The starting design was a 115-residue nanobody set against ABC-three component system middle component 6 from Coprobacillaceae, possibly a single domain of that protein. Its three CDR loops lay across a largely helical face and the strand and loop beside it.

Target sequence: MILSNNSNPKNSLYFIGGIILTLMKKKEEYDYLELYTELRNNHNISFQLYNYVLDWLYLISAIKFDEKEGVIKCL

Starting nanobody: QVQLVESGGALVQPGGSLRLSCAASGFTLRLYGVRWYRQAPGKEREWVAGMFGAGVSISYEDSVKGRFTISRDDARNTVYLQMNSLKPEDTAVYYCNVPYEQEYWGQGTQVTVSS

Co-folded model of the target and the binder:
């Protein structure tokens, strides 16, 4: 199995998704923009990629949105 | 430059309908959340409706549920708020809000419901 030096876009999606879920296990919910800011501080992630990852996490039922509060919640 | 422009506010009779528009420029709206807020004179701005996750997650404030509908036209890069069965209590300036890297707000559009 390839364990390093993989630039496949799917690996970036899974990698960023994993980081998000790990952060959310510690805090349970995150402000939508604050989570992006935290990720950007440690990873070279565009806002477009961030939103694609969030949509994916939503579609697999790993997170939900609170539209009123502008927060993302771990399921 | 990111910009949001609301339009469609008008004076309307109770029971009437209006469709508000929020046109976005400087980014592609399709991928981001959009929220509608309103502010009546002398009151705090209050949340009305929101659409997150590229339109897969939608919710409404209880007092407008069943009367208001949020929708999006990706070809026009525009979000709508369809307001039906309008009441005098719905009188307010309506704002759209998009959290694209930072919070962006439009200038607002005035809705007045009065006979």
């Amino acid at each position: 199995m390839i364990l390093s030096n993989n630039s496949n876009p799917k690996n970036s999606l899974y990698f960023i998704g994993g980081i998000i879920l790990t952060l959310m296990k510690k805090k349970e919910e995150y402000d939508y923009l604050e989570l992006y800011t935290e990720l950007r501080n440690n990873h070279n992630i565009s806002f477009q990629l961030y939103n694609y990852v969030l949509d994916w996490l939503y579609l697999i039922s790993a997170i939900k949105f609170d539209e009123k509060e502008g927060v993302i919640k771990c399921l | 430059q990111v910009q949001l422009v609301e339009s469609g506010g008008a004076l309307v009779q109770p029971g009437g309908s209006l469709r508000l528009s929020c046109a976005a420029s400087g980014f592609t709206l399709r991928l981001y959340g959009v929220r509608w807020y309103r502010q009546a004179p002398g009151k705090e701005r209050e949340w009305v409706a929101g659409m997150f996750g590229a339109g897969v997650s939608i919710s409404y404030e209880d007092s407008v549920k069943g009367r208001f509908t949020i929708s999006r036209d990706d070809a026009r890069n525009t979000v709508y708020l369809q307001m039906n069965s309008l009441k005098p209590e719905d009188t307010a300036v309506y704002y759209c809000n998009v959290p694209y890297e930072q919070e962006y707000w439009g200038q607002g559009t005035q809705v007045t419901v009065s006979s």

Numbering runs sequentially along each chain, without an antibody scheme. In CDR1, L31 touched target Y52, and Y32 touched target F47 and N51. CDR2 covered target Y32, Y58 and F65, with S57 and S59 hydrogen bonding to target E67. CDR3 rested on target Y32, L33 and F47, and framework W47 on target E67 and K68. All structures and binding changes here came from computational modelling, and none was measured.

The first mutant, A54S in CDR2, ranked better. Alanine had only grazed target D55, whereas serine hydrogen bonded to it through both backbone and side chain. A small hydroxyl is a natural partner for a carboxylate, which probably explained the gain. S54 joined the parent sequence, the best design so far and the basis for each next mutant.

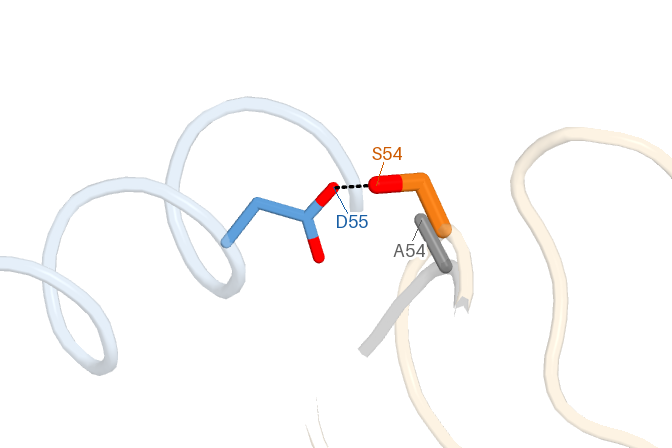
A54S beside target D55, with the old side chain in gray, the new one in orange and target residues in blue. These views use one predicted model apiece and draw its polar contacts as dashes; some don't hold up in repeat predictions, and the text doesn't count them.

With L29S and G33F together in CDR1, computed binding went up. S29 met target Q48, where leucine had found no stable partner. G33 had hardly reached target Y32, but phenylalanine packed against it and against target F65, E67 and G70, apparently filling empty space. Binder L31, Y32 and E103 lost some packing. Both mutations were kept, though this mutant could not separate their effects.

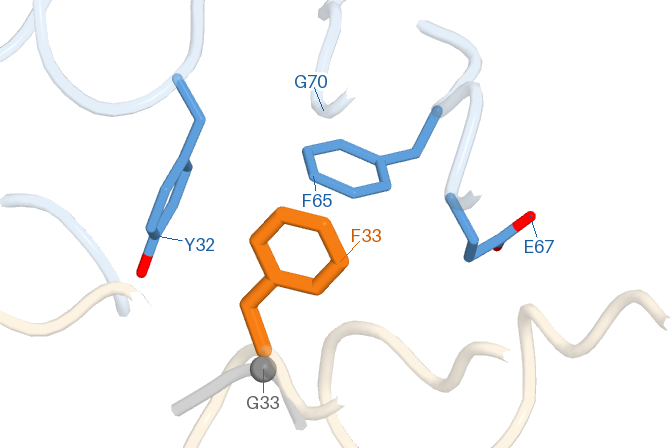
G33F with target Y32, F65, E67 and G70.

V56L in CDR2 left the ranking about the same. Valine had packed on target Y58; leucine also reached target L59 and made a backbone hydrogen bond to Y58. The added contact brought no predicted benefit, so valine stayed.

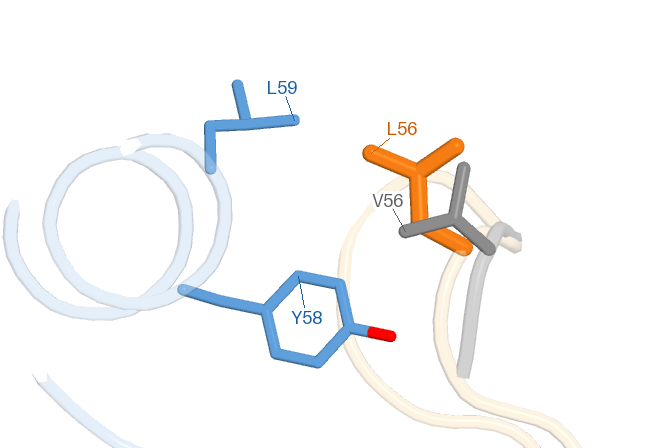
V56L with target Y58 and L59.

F33Y made little difference to the modelled interaction. Tyrosine kept the phenylalanine's packing and added hydrogen bonds to the backbone of target E67 and G70. These may only have repaid the cost of taking a hydroxyl out of water. The parent sequence kept F33.

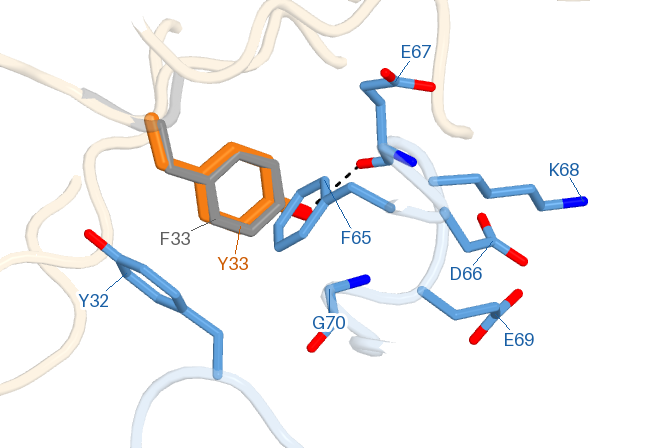
F33Y with target Y32 and the stretch from F65 to G70.

Computed binding held steady with T28Y in CDR1. Both threonine and tyrosine only brushed target Q48, so the larger ring seemed to find nothing useful to cover. It was not retained.

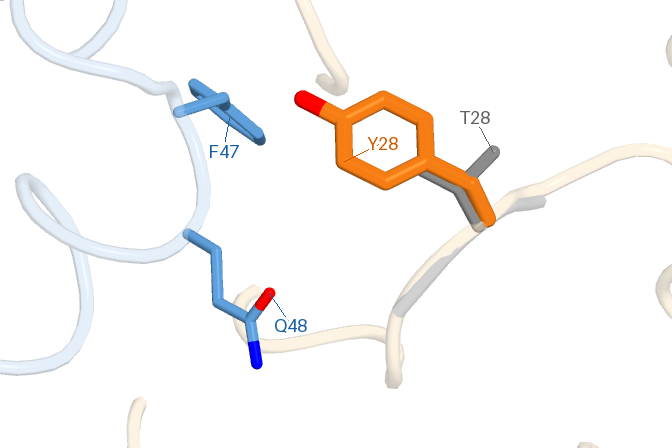
T28Y near target F47 and Q48.

The CDR2 pair F52S and I58T ranked far worse and was dropped. F52 had packed on target Y32, L54 and F65. Serine still touched F65 and hydrogen bonded to target E67, but left the other two, while position 58 remained marginal. Binder Y32 gained contacts, and S54 lost its backbone bond to target D55. Removing a ring from a hydrophobic patch was the likelier cause, although neither mutation was tested alone.

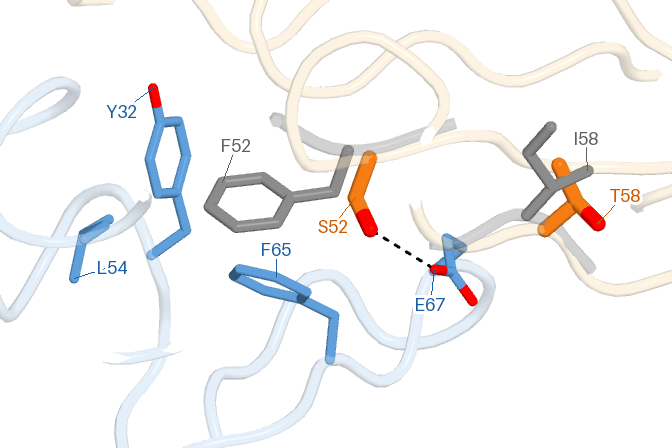
F52S and I58T with target Y32, L54, F65 and E67.

Under F33K, the modelled interface deteriorated sharply. Lysine held on to target Y32 but lost target F65, E67 and G70, and binder R35 lost its hydrogen bond to the backbone of target K68. Despite the nearby glutamate, a flexible, charged chain was apparently a poor substitute for either aromatic ring. F33 stayed.

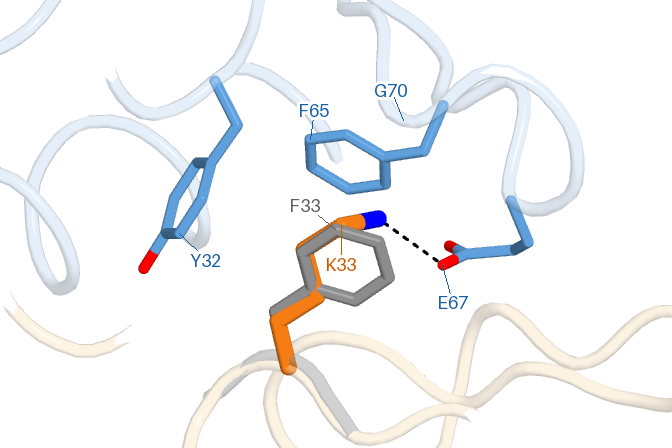
F33K with target Y32, F65, E67 and G70.

G53T and S54L in CDR2 together ranked level with the parent sequence and were not adopted. Glycine had scarcely touched target D55 and serine had hydrogen bonded to it; both replacements packed against it instead. Binder Y32 also regained target F47. The new packing may have offset the lost bonds, suggesting more than one way to engage D55.

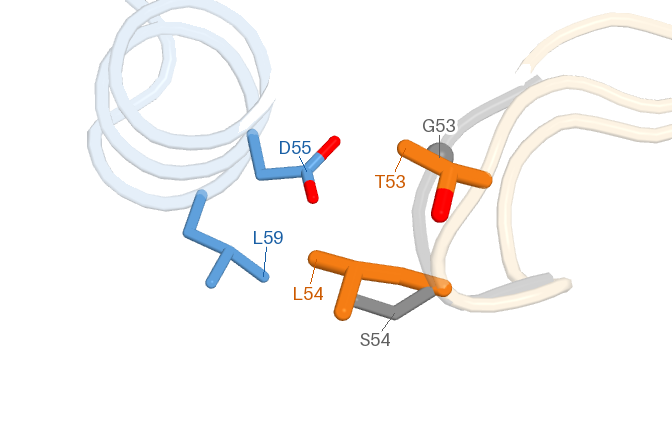
G53T and S54L with target D55 and L59.

S59D in CDR2 left the model's likelihood of binding essentially unchanged. Serine's hydrogen bond to target E67 gave way to packing, with the two negative charges close together. The contacts did not explain why this was tolerated. Serine was retained.

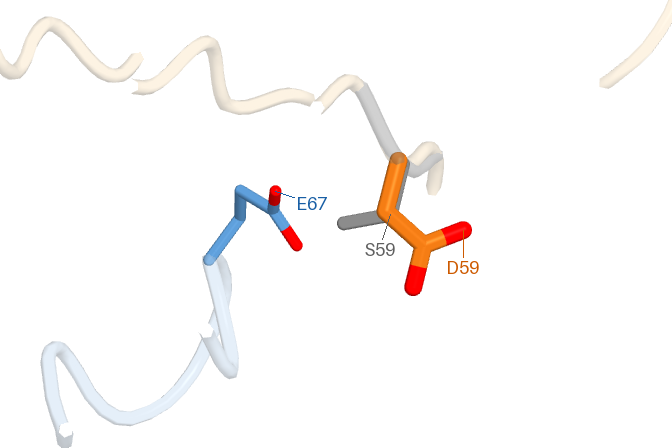
S59D beside target E67.

V56I also produced no clear change in rank. Like leucine, isoleucine extended the contact from target Y58 to L59, so extra hydrophobic bulk here again appeared to add little. The parent sequence kept valine.

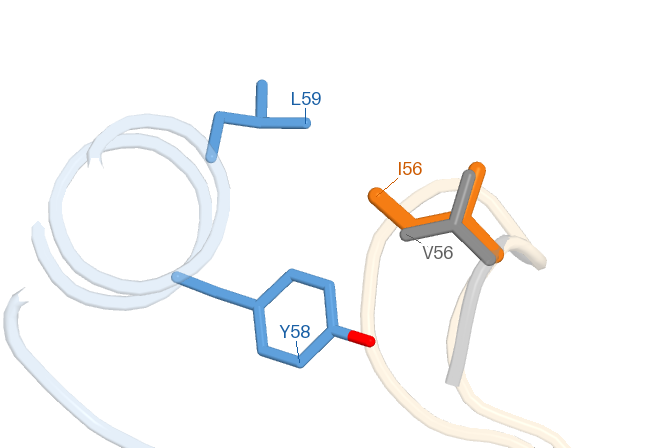
V56I with target Y58 and L59.

G50L in CDR2 made the modelled interaction much weaker. Glycine had sat at the fringe of target E67, and leucine only skimmed target D66 and G70. Nearby, F33 and S57 lost their contacts with target E67, and R35 lost its bond to target K68. The added bulk probably pushed this target loop out of position, and the mutation was discarded.

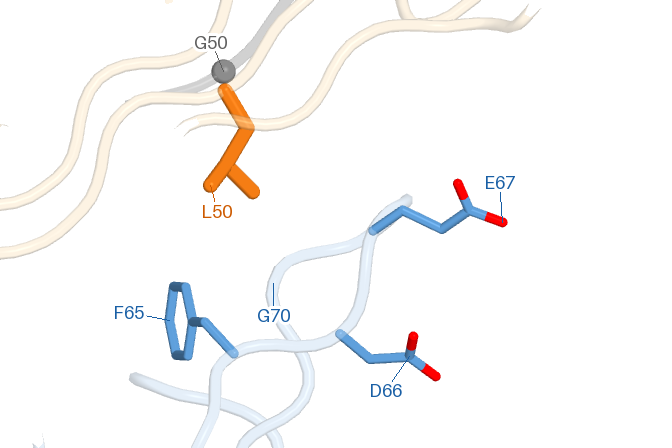
G50L with target F65, D66, E67 and G70.

Combining T28H and S57G neither raised nor lowered computed binding appreciably. Histidine, like threonine, hardly met target Q48. Glycine gave up serine's packing on target Y58 and its hydrogen bond to target E67, while F52 picked up Y58, perhaps in compensation. Neither mutation was carried forward.

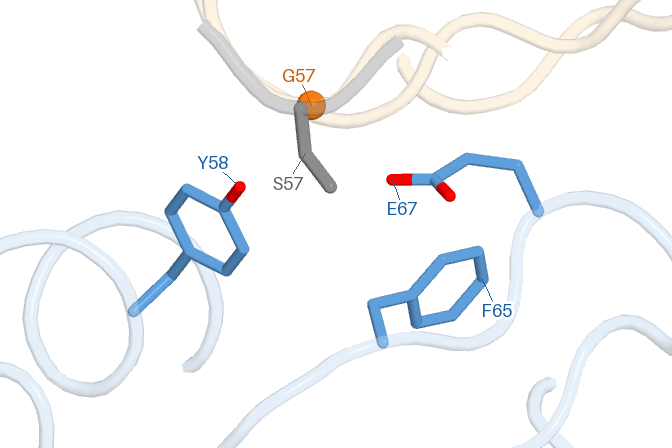
S57G with target Y58, F65 and E67.

P99M in CDR3 ranked much like the parent sequence. Methionine covered target Y32 and L33 as proline had, though F33 slipped off target F65. Either nonpolar side chain seemed adequate, and proline stayed.

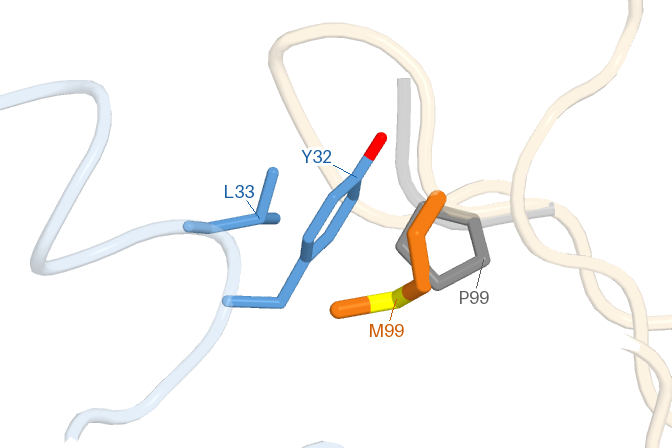
P99M with target Y32 and L33.

The CDR1 mutation Y32L was more likely to bind, by the model. Leucine packed on target N51 and D55 just as tyrosine had, so the visible differences lay elsewhere. F52 moved from target Y32 and L54 to target Y58, which V56 left. S57 gained a hydrogen bond to Y58, and E103 returned to target L33. The smaller side chain may have let the loops settle more favorably. This mutant became the parent sequence.

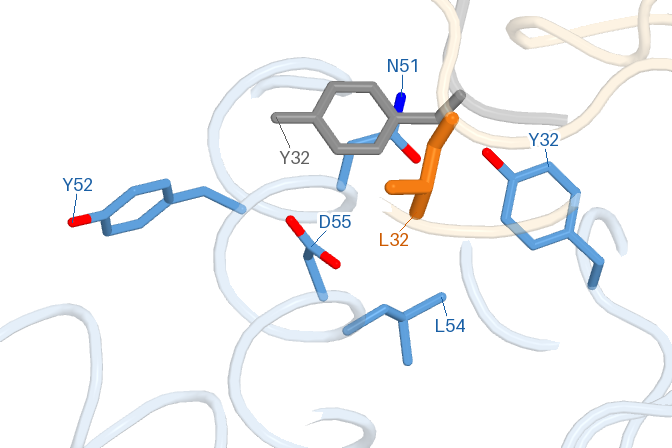
Y32L with target Y32, N51, Y52, L54 and D55.

E103D in CDR3 had no real effect on the ranking. The shorter acid almost lost the contact that glutamate made with target L33, suggesting that this packing contributed little. E103 was kept.

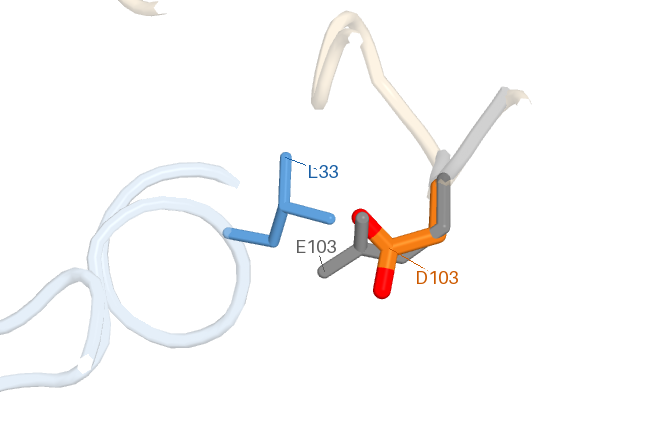
E103D near target L33.

With I58V and S59W in CDR2, computed binding fell steeply. Position 58 lost its faint contact with target E67. Tryptophan still packed on and hydrogen bonded to E67, and also reached target F65, but R35 and S57 lost their bonds to target K68 and E67, respectively. Since both serine and aspartate had been tolerated at 59, crowding by the large ring was plausible, though I58V could have contributed. Both were dropped.

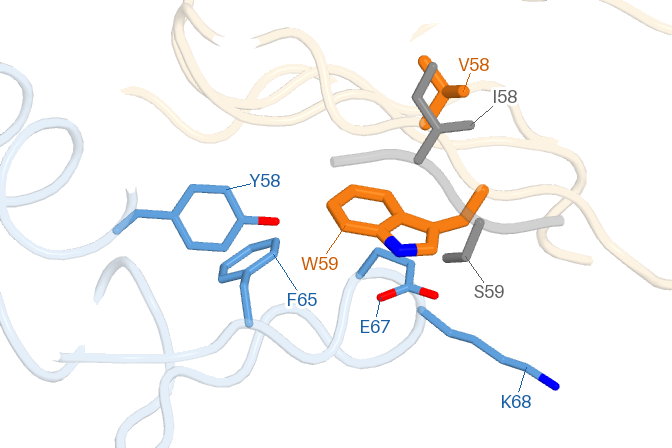
I58V and S59W with target Y58, F65, E67 and K68.

L32Y with E103S ranked worse. The restored tyrosine added packing on target Y32 and L54 and hydrogen bonds to the backbone of target N51 and D55, while serine nearly let go of target L33. However, F52 and S57 lost contacts with target Y58, and T28 lost a hydrogen bond to target Q48. The result fitted the earlier preference for leucine at 32, although E103S may have played a part. Neither was kept.

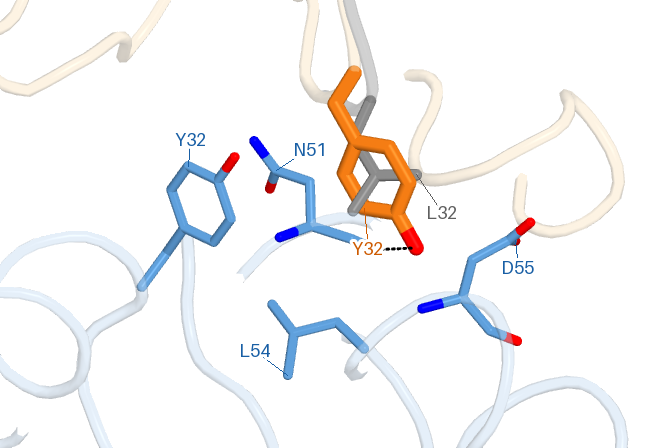
L32Y with target Y32, N51, L54 and D55.

The best design overall was the Y32L mutant, carrying L29S, Y32L, G33F and A54S. It ranked far better than the start, and its interface was predicted with confidence.

Final nanobody: QVQLVESGGALVQPGGSLRLSCAASGFTSRLLFVRWYRQAPGKEREWVAGMFGSGVSISYEDSVKGRFTISRDDARNTVYLQMNSLKPEDTAVYYCNVPYEQEYWGQGTQVTVSS

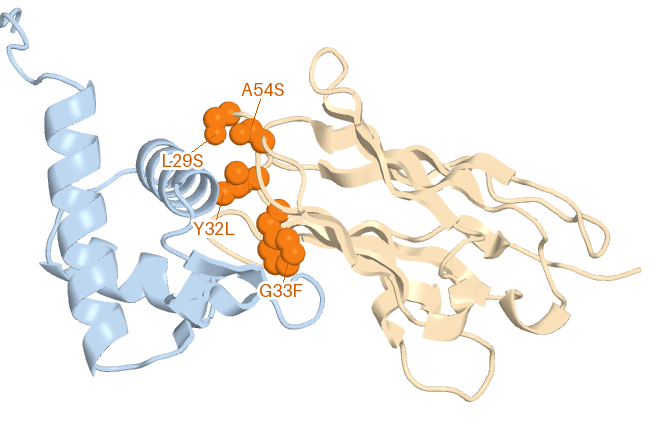
The final complex, with the target in pale blue, the binder in pale orange and side chains that differ from the start as orange spheres.

The predictions favored an aromatic core against this target: phenylalanine or tyrosine at binder position 33, facing target Y32, F65, E67 and G70, and probably phenylalanine at 52, against target F65 and Y58. Along the helix, they preferred leucine to tyrosine at 32, beside target N51 and D55. Serine outranked alanine at 54 against D55, although threonine and leucine at 53 and 54 served about as well. In CDR3, proline or methionine at 99 covered target Y32 and L33, with Y100 and E101 on target F47.

Around the target's E67 and K68 loop, the predictions favored leaving room, with glycine at binder position 50, a small residue at 59 and R35 bonded to the K68 backbone. That bond disappeared in most of the steepest declines. The changes to avoid were lysine at 33, leucine at 50 and, less certainly, serine at 52 and tryptophan at 59. Larger side chains at 28 and 56 offered no predicted gain, and extra contacts were a poor guide to rank when they came at the expense of neighboring ones.